# A nanobody interface on a Theionarchaea glutaredoxin domain

A helical glutamate marked this site, close to a methionine and a short, mostly nonpolar loop. The target was a glutaredoxin domain-containing protein from unclassified Theionarchaea, possibly a single domain of it, and the binder was a 116-residue nanobody. All structures were computed, so every effect on binding is a prediction rather than a measurement.

Target sequence: MNYSLDKYTTHVKGENRGNIVMFTLNSCPWCRKTKQLLNTIGVEYSYVDIDCAAREDRQRLMETLEKWNPACIFPTVVINKDQCISGHNQFRIREALEKHQSTVDKEN

Starting nanobody: QVQLQESGGGLVQAGGSLRLSCVASGRIDDSFKFVWFRQAPGKERKFVAAITGGSTQYAESVKGRFTISRDNAKNTVHLQMNSLKPEDTAVYYCHSIDYRNLESYWGKGTQVTVSS

Modelled complex:
Amino acid sequence: MNYSLDKYTTHVKGENRGNIVMFTLNSCPWCRKTKQLLNTIGVEYSYVDIDCAAREDRQRLMETLEKWNPACIFPTVVINKDQCISGHNQFRIREALEKHQSTVDKEN
Amino acid sequence: QVQLQESGGGLVQAGGSLRLSCVASGRIDDSFKFVWFRQAPGKERKFVAAITGGSTQYAESVKGRFTISRDNAKNTVHLQMNSLKPEDTAVYYCHSIDYRNLESYWGKGTQVTVSS
Repeated sequence: MNYSLDKYTTHVKGENRGNIVMFTLNSCPWCRKTKQLLNTIGVEYSYVDIDCAAREDRQRLMETLEKWNPACIFPTVVINKDQCISGHNQFRIREALEKHQSTVDKEN
Repeated sequence: QVQLQESGGGLVQAGGSLRLSCVASGRIDDSFKFVWFRQAPGKERKFVAAITGGSTQYAESVKGRFTISRDNAKNTVHLQMNSLKPEDTAVYYCHSIDYRNLESYWGKGTQVTVSS
């Protein structure tokens, strides 16, 4: 259990299109652009600014990121603990959100 | 501040081998993660292999054929590429992340061309 991830997670309210977690750096312009993209789309998501974590917790957070994205590119967007999008990629992010929107709609 | 320089690319026939090197100009220790990426024309940059301390990870398409290693005394990371295939043709980039301050660095790339 990685309680360090929970401790440093910021939640952003929005439309539920699945579990969206971003690994980010506060100092990273591409991470800010990706947050802006998600905010504009209006989806619910969470993010972890790893550089804002206490030094003793940063290694554990990086190890968690490595499990999803061995390249450790910022930002990393993980959707439903399954799909991983590396870097600020508007096309792939929008494509993934449209795919998950369709899945949620079918359940109702 | 770290600068990365790749070398060892070139033209090789399918089935052949190449060894890429990535030399770092700054001080490097086990807190640095090194990653090889590759990018074929018109395609996205893709992960190839990574080394963090003594731990290694590989893309499935290169497992068993490629080996990443590091020589901290020479501030160098290598990618040994065996049993090369035409689909391995790409520009190969060295990337480094310093886990202490989370700064990252990119090399300029080295071309690898595998002819059938």

In the starting model, that glutamate, target E66, formed a salt bridge with binder K33 and a hydrogen bond with binder Y99. The target loop from P70 to I73 lay against binder K33, V35, F37, F47, Q57, I97 and W106. Binder L102, in CDR3, nestled among target L25, I50, D51 and M62. Each round was compared with the baseline, the best design up to then.

## Around the target loop and the CDR3 edge

Round 1 made the change T52→N, and predicted affinity was flagged sharply down. Binder T52, in CDR2, had only grazed target E66, and the variant had no reliable bound arrangement. So faint a contact did not explain the loss.

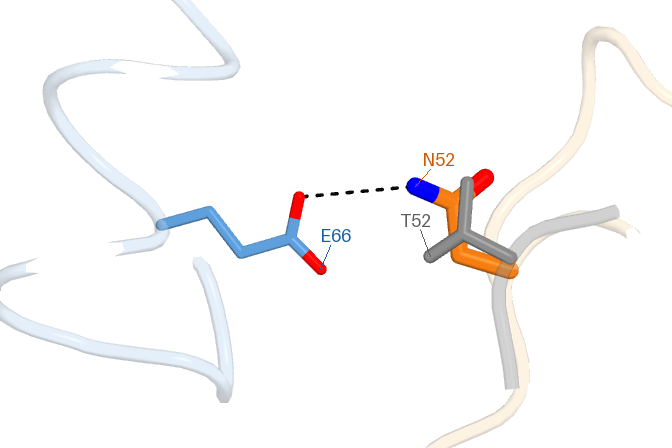
T52→N beside target E66, with the old side chain gray, the new one orange and target residues blue. These views use one predicted model apiece and draw its polar contacts as dashes; a bond that most other predictions lack is treated as absent in the text.

Round 2 combined A50→M, T52→N and I97→Y, a variant predicted to be strongly affinity-lowering. Binder A50 had brushed target P70 and binder I97 had rested on target C72, but the new contacts could not be placed with confidence. T52→N had already done badly alone, leaving the cost of the bulkier side chains unknown.

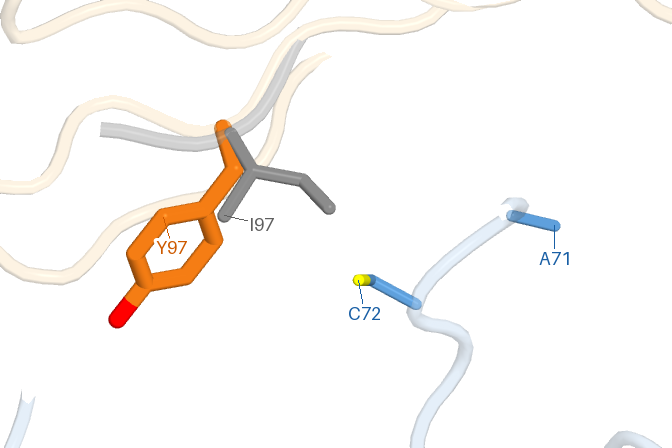
I97→Y near target A71 and C72, with the variant laid onto the earlier design's pose.

For N101→Y in round 3, modelled binding went down. Binder N101 had no consistent target partner, and the tyrosine variant did not settle into a dependable pose, so the contacts offered no explanation.

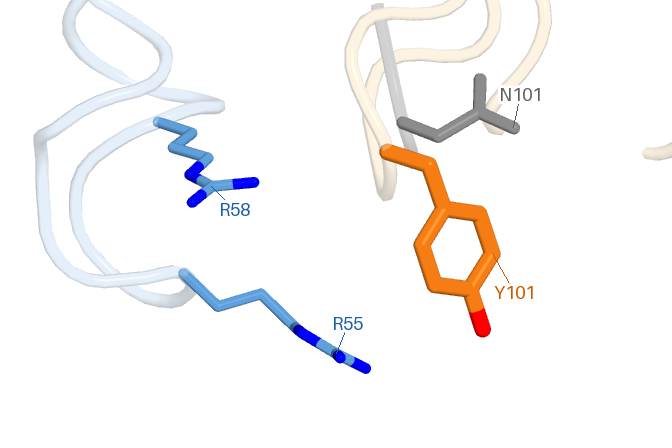
N101→Y with target R55 and R58.

Round 4 brought K33→A, V35→L and Q57→R, and the predicted affinity flag read down. Binder K33 had paired with target E66, hydrogen-bonded to the P70 backbone and leaned on C72, while binder V35 and Q57 had met target A71 and P70. Alanine can make neither of lysine's polar interactions, a plausible cause, though the changes were not separated and the new pose was uncertain.

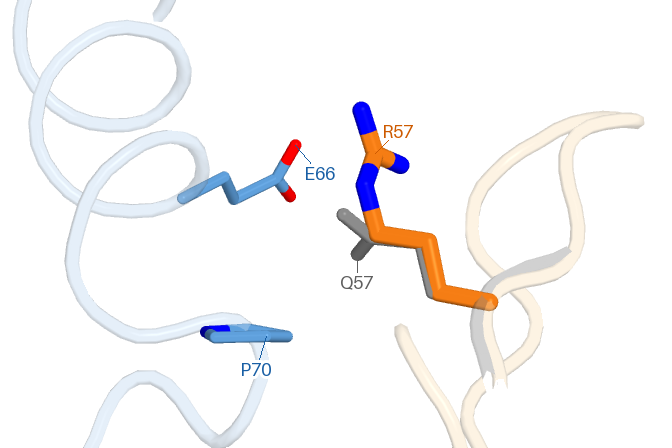
Q57→R near target E66 and P70, with the variant overlaid on the earlier pose.

The round 5 variant, V35→L, A50→V and I97→M, was annotated as greatly lowering predicted affinity. The original residues had faced target A71, P70 and C72, respectively. Larger or longer replacements may have crowded that loop, but no trustworthy pose was available to show it.

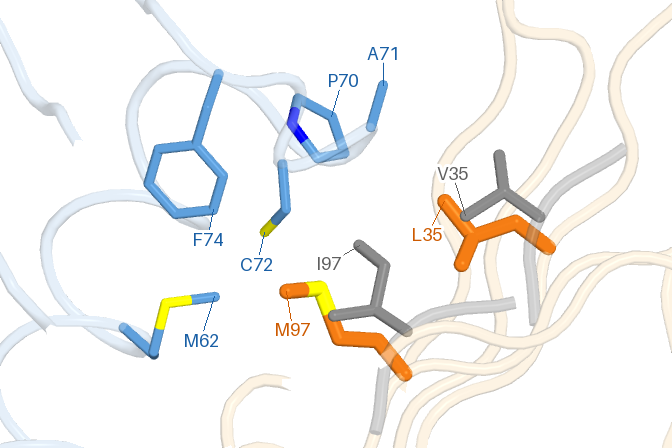
I97→M and V35→L with target M62, P70, A71, C72 and F74.

## The target helix at M62 and E66

With S31→N, Q57→N and Y99→R in round 6, predicted binding went up. Binder Y99 had lain on target M62 and hydrogen-bonded to E66, whereas R99 lay along E66 and formed a salt bridge with it. Binder N31 now skimmed target Q59, and binder N57 kept the contact with target P70. Elsewhere, binder K33 gained packing against target P70, while binder I97 lost it against target C72.

Another positive charge beside the glutamate was a reasonable source of the gain, although no variant isolated it. All three changes entered the baseline.

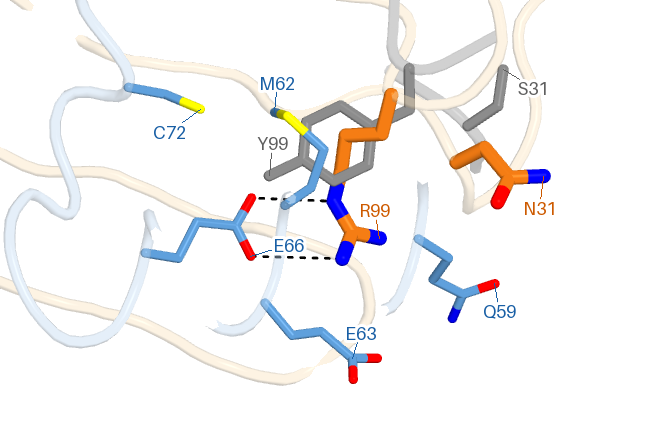
Y99→R and S31→N with target Q59, M62, E63, E66 and C72.

Round 7 tried L102→Y, and computed affinity was flagged far down. The leucine had fitted among target L25, I50, D51 and M62, a largely nonpolar patch. The variant could not be confidently positioned, perhaps because a rigid, hydroxyl-bearing ring fitted that space poorly.

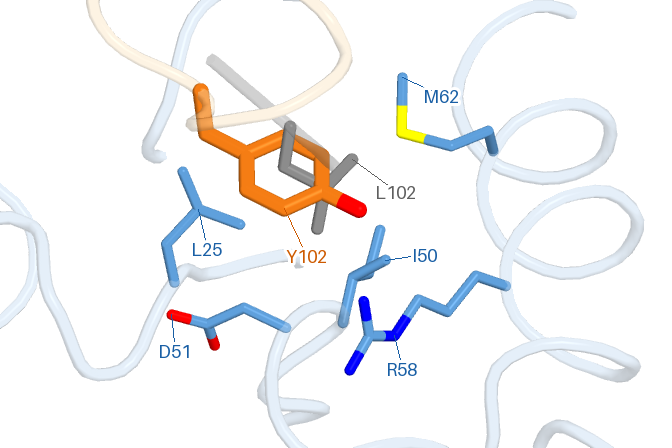
L102→Y among target L25, I50, D51, R58 and M62.

In round 8, the variant K33→R, I97→V and N101→I was predicted to be affinity-lowering. Binder R33 kept lysine's salt bridge to target E66 and hydrogen bond to the P70 backbone, but no longer pressed on C72. Binder V97 only brushed target M62, and binder I101 only brushed target R55 and R58. With binder V35 also losing its packing on target A71, looser coverage of the loop may have been responsible.

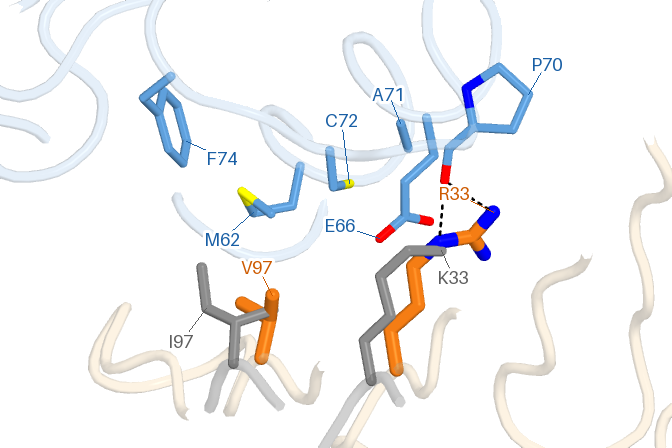
K33→R and I97→V with target M62, E66, P70, A71, C72 and F74.

After K33→R, I97→F and L102→I in round 9, expected binding fell steeply. The changes altered the binder lysine linking target E66 to the loop, a residue grazing target M62 and F74, and the leucine in the nonpolar patch. Isoleucine branches nearer the backbone than leucine and may have fitted differently, but the pose was unreliable and no single change could be blamed.

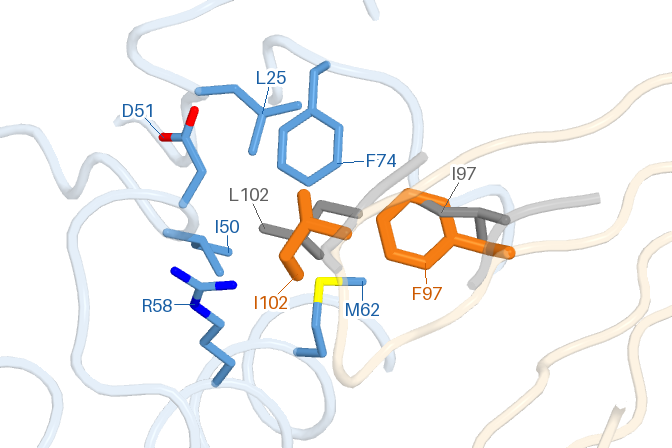
L102→I and I97→F with target L25, I50, D51, R58, M62 and F74.

## The target's arginines, loop and nonpolar patch

Round 10 made R100→I, and predicted affinity was flagged up. Binder R100 had sat in faint contact with target R55 and R58, whereas I100 hydrogen-bonded to R58 through its backbone. Its neighbours gained contacts too: binder R99 packed against target M62, binder N101 hydrogen-bonded to target R55, and binder L102 reached target R58.

Removing a positive charge beside the target's arginines probably let CDR3 settle closer, since the new bond did not use isoleucine's side chain. The change was carried forward into the baseline.

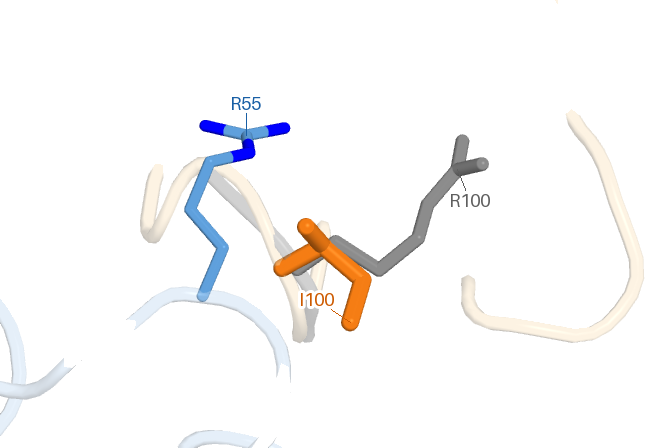
R100→I beside target R55.

The round 11 variant, V35→F, was annotated as roughly preserving predicted affinity. The valine had by now only skimmed target P70 and A71, and the ring pressed on A71 and C72. However, binder K33 lost its hydrogen bond to target P70, and binder F37 lost packing on target A71 and I73. Gains and losses apparently cancelled, and the baseline kept valine.

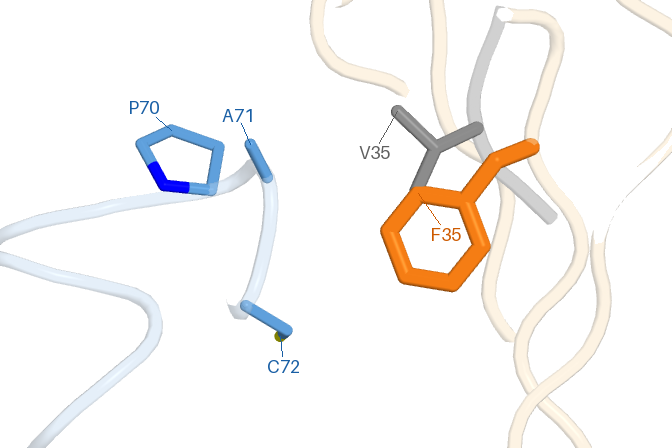
V35→F with target P70, A71 and C72.

For L102→R in round 12, modelled binding dropped a long way. Leucine had contacted target L25, I50, D51, R58 and M62, and the variant gave no convincing pose. Despite the acidic D51, a long, positive side chain probably sat badly among nonpolar groups and next to R58.

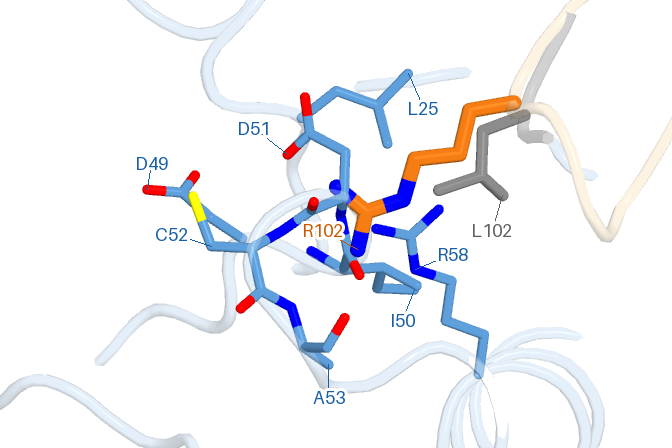
L102→R near target L25, I50, D51 and R58, with the variant superimposed on the earlier pose.

## The CDRs facing target E66

Round 13 combined N31→P, I97→M and R99→K, and the predicted affinity flag was sharply down. Binder P31 lost a light touch on target Q59, and binder M97 lay on target F74, whereas the baseline's I97 had rested on target C72. Binder K99 kept both the packing on target M62 and the salt bridge to E66. These modest shifts did not account for so large a drop, though proline may have strained CDR1.

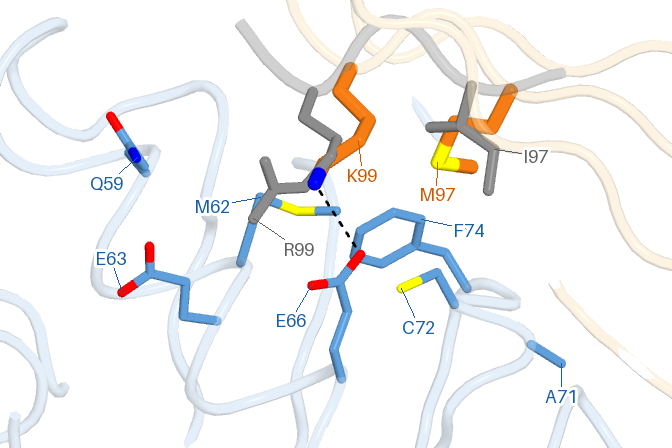
R99→K and I97→M with target residues including M62, E66, C72 and F74.

Round 14 tested R99→N alone, a variant predicted to be strongly affinity-lowering. Arginine had stretched across target M62 to pair with E66, and the variant's placement was uncertain. Short, neutral asparagine presumably lacked the reach and charge to do the same.

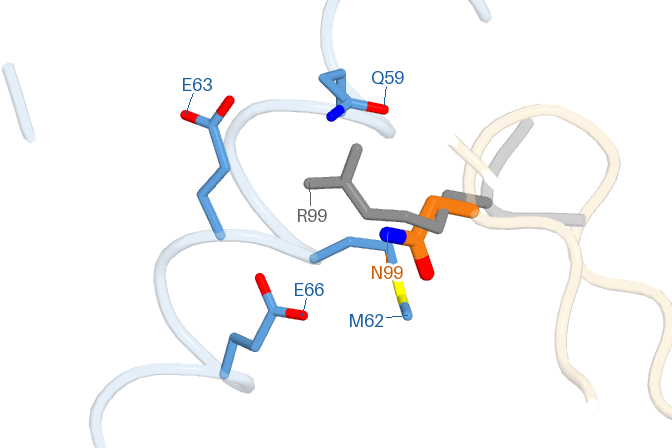
R99→N with target Q59, M62, E63 and E66.

With N57→Y, R99→F and I100→S in round 15, predicted binding went far down. Binder Y57 added packing on target E66 to that on P70, and binder T52 gained a hydrogen bond to E66. Binder F99 covered target M62 and E66 without a salt bridge, binder S100 lost the backbone bond to target R58, and binder N101 lost its bond to target R55. The lost polar interactions seemed to outweigh the additions, though each change's share was unknown.

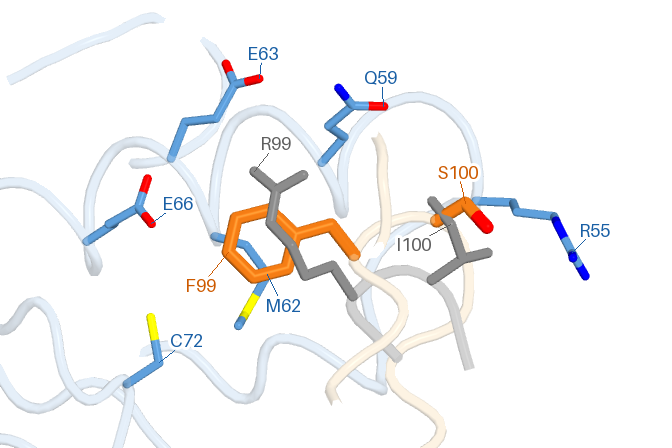
R99→F and I100→S with target residues including R55, M62 and E66.

Round 16 introduced N31→D, R99→K and L102→N, and computed affinity was flagged steeply down. No dependable pose emerged. Polar asparagine probably suited the patch around target L25 and I50 poorly, but the changes facing target Q59 and E66 could also have contributed.

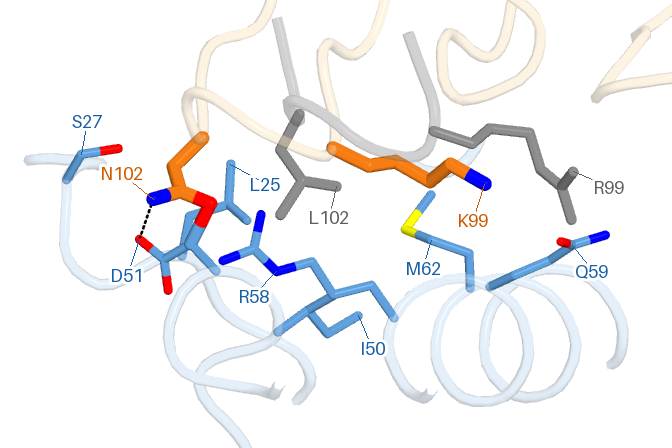
L102→N and R99→K with target residues including L25, I50, D51, R58 and M62.

The round 17 variant, T52→L, was predicted to be about affinity-preserving and was not kept. Leucine, like threonine, only grazed target E66. Binder E44 gained a hydrogen bond to target N89, while binder K33 lost packing on target E66. Tolerance of leucine suggested that size alone had not caused asparagine's poor result here.

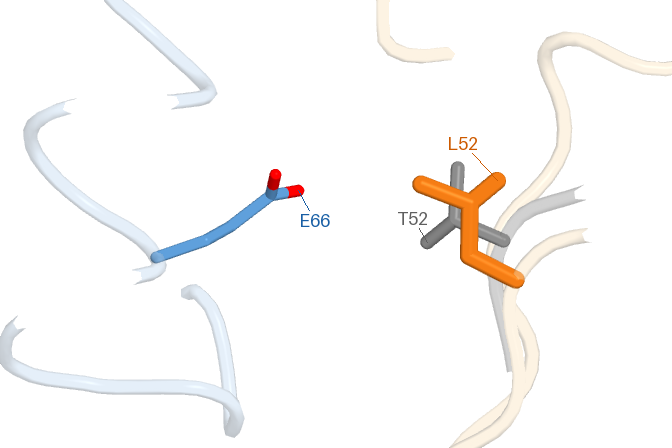
T52→L beside target E66.

## The whole interface

The best design was the one from round 10, carrying S31→N, Q57→N, Y99→R and R100→I. It was predicted to bind far better than the start, with moderate confidence in its modelled interface.

Final nanobody: QVQLQESGGGLVQAGGSLRLSCVASGRIDDNFKFVWFRQAPGKERKFVAAITGGSTNYAESVKGRFTISRDNAKNTVHLQMNSLKPEDTAVYYCHSIDRINLESYWGKGTQVTVSS

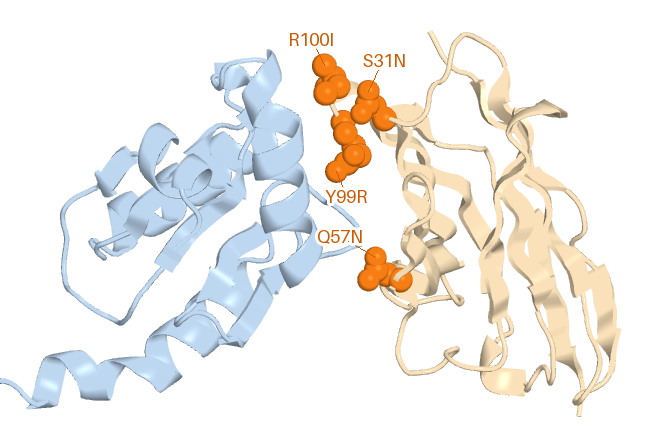
The final complex, with the target pale blue, the binder pale orange and side chains that differ from the start as orange spheres.

The predictions favored long, positive side chains around target E66, specifically binder K33 and R99. The swaps K33→R and R99→K appeared only in combinations, all of which fared worse. At binder position 102, leucine suited the patch formed by target L25, I50 and M62 far better than tyrosine or arginine. Near target R55 and R58, uncharged isoleucine was preferred to arginine at binder position 100, with its backbone and binder N101 supplying hydrogen bonds.

The target loop was covered by binder K33, the aromatic F37 and F47, the small polar N57 and the aliphatic I97, and extra bulk nearby brought no predicted gain. The models argued against a short, neutral residue at binder position 99, a positive one at 100, tyrosine at 101, a ring or positive charge at 102, and asparagine at 52.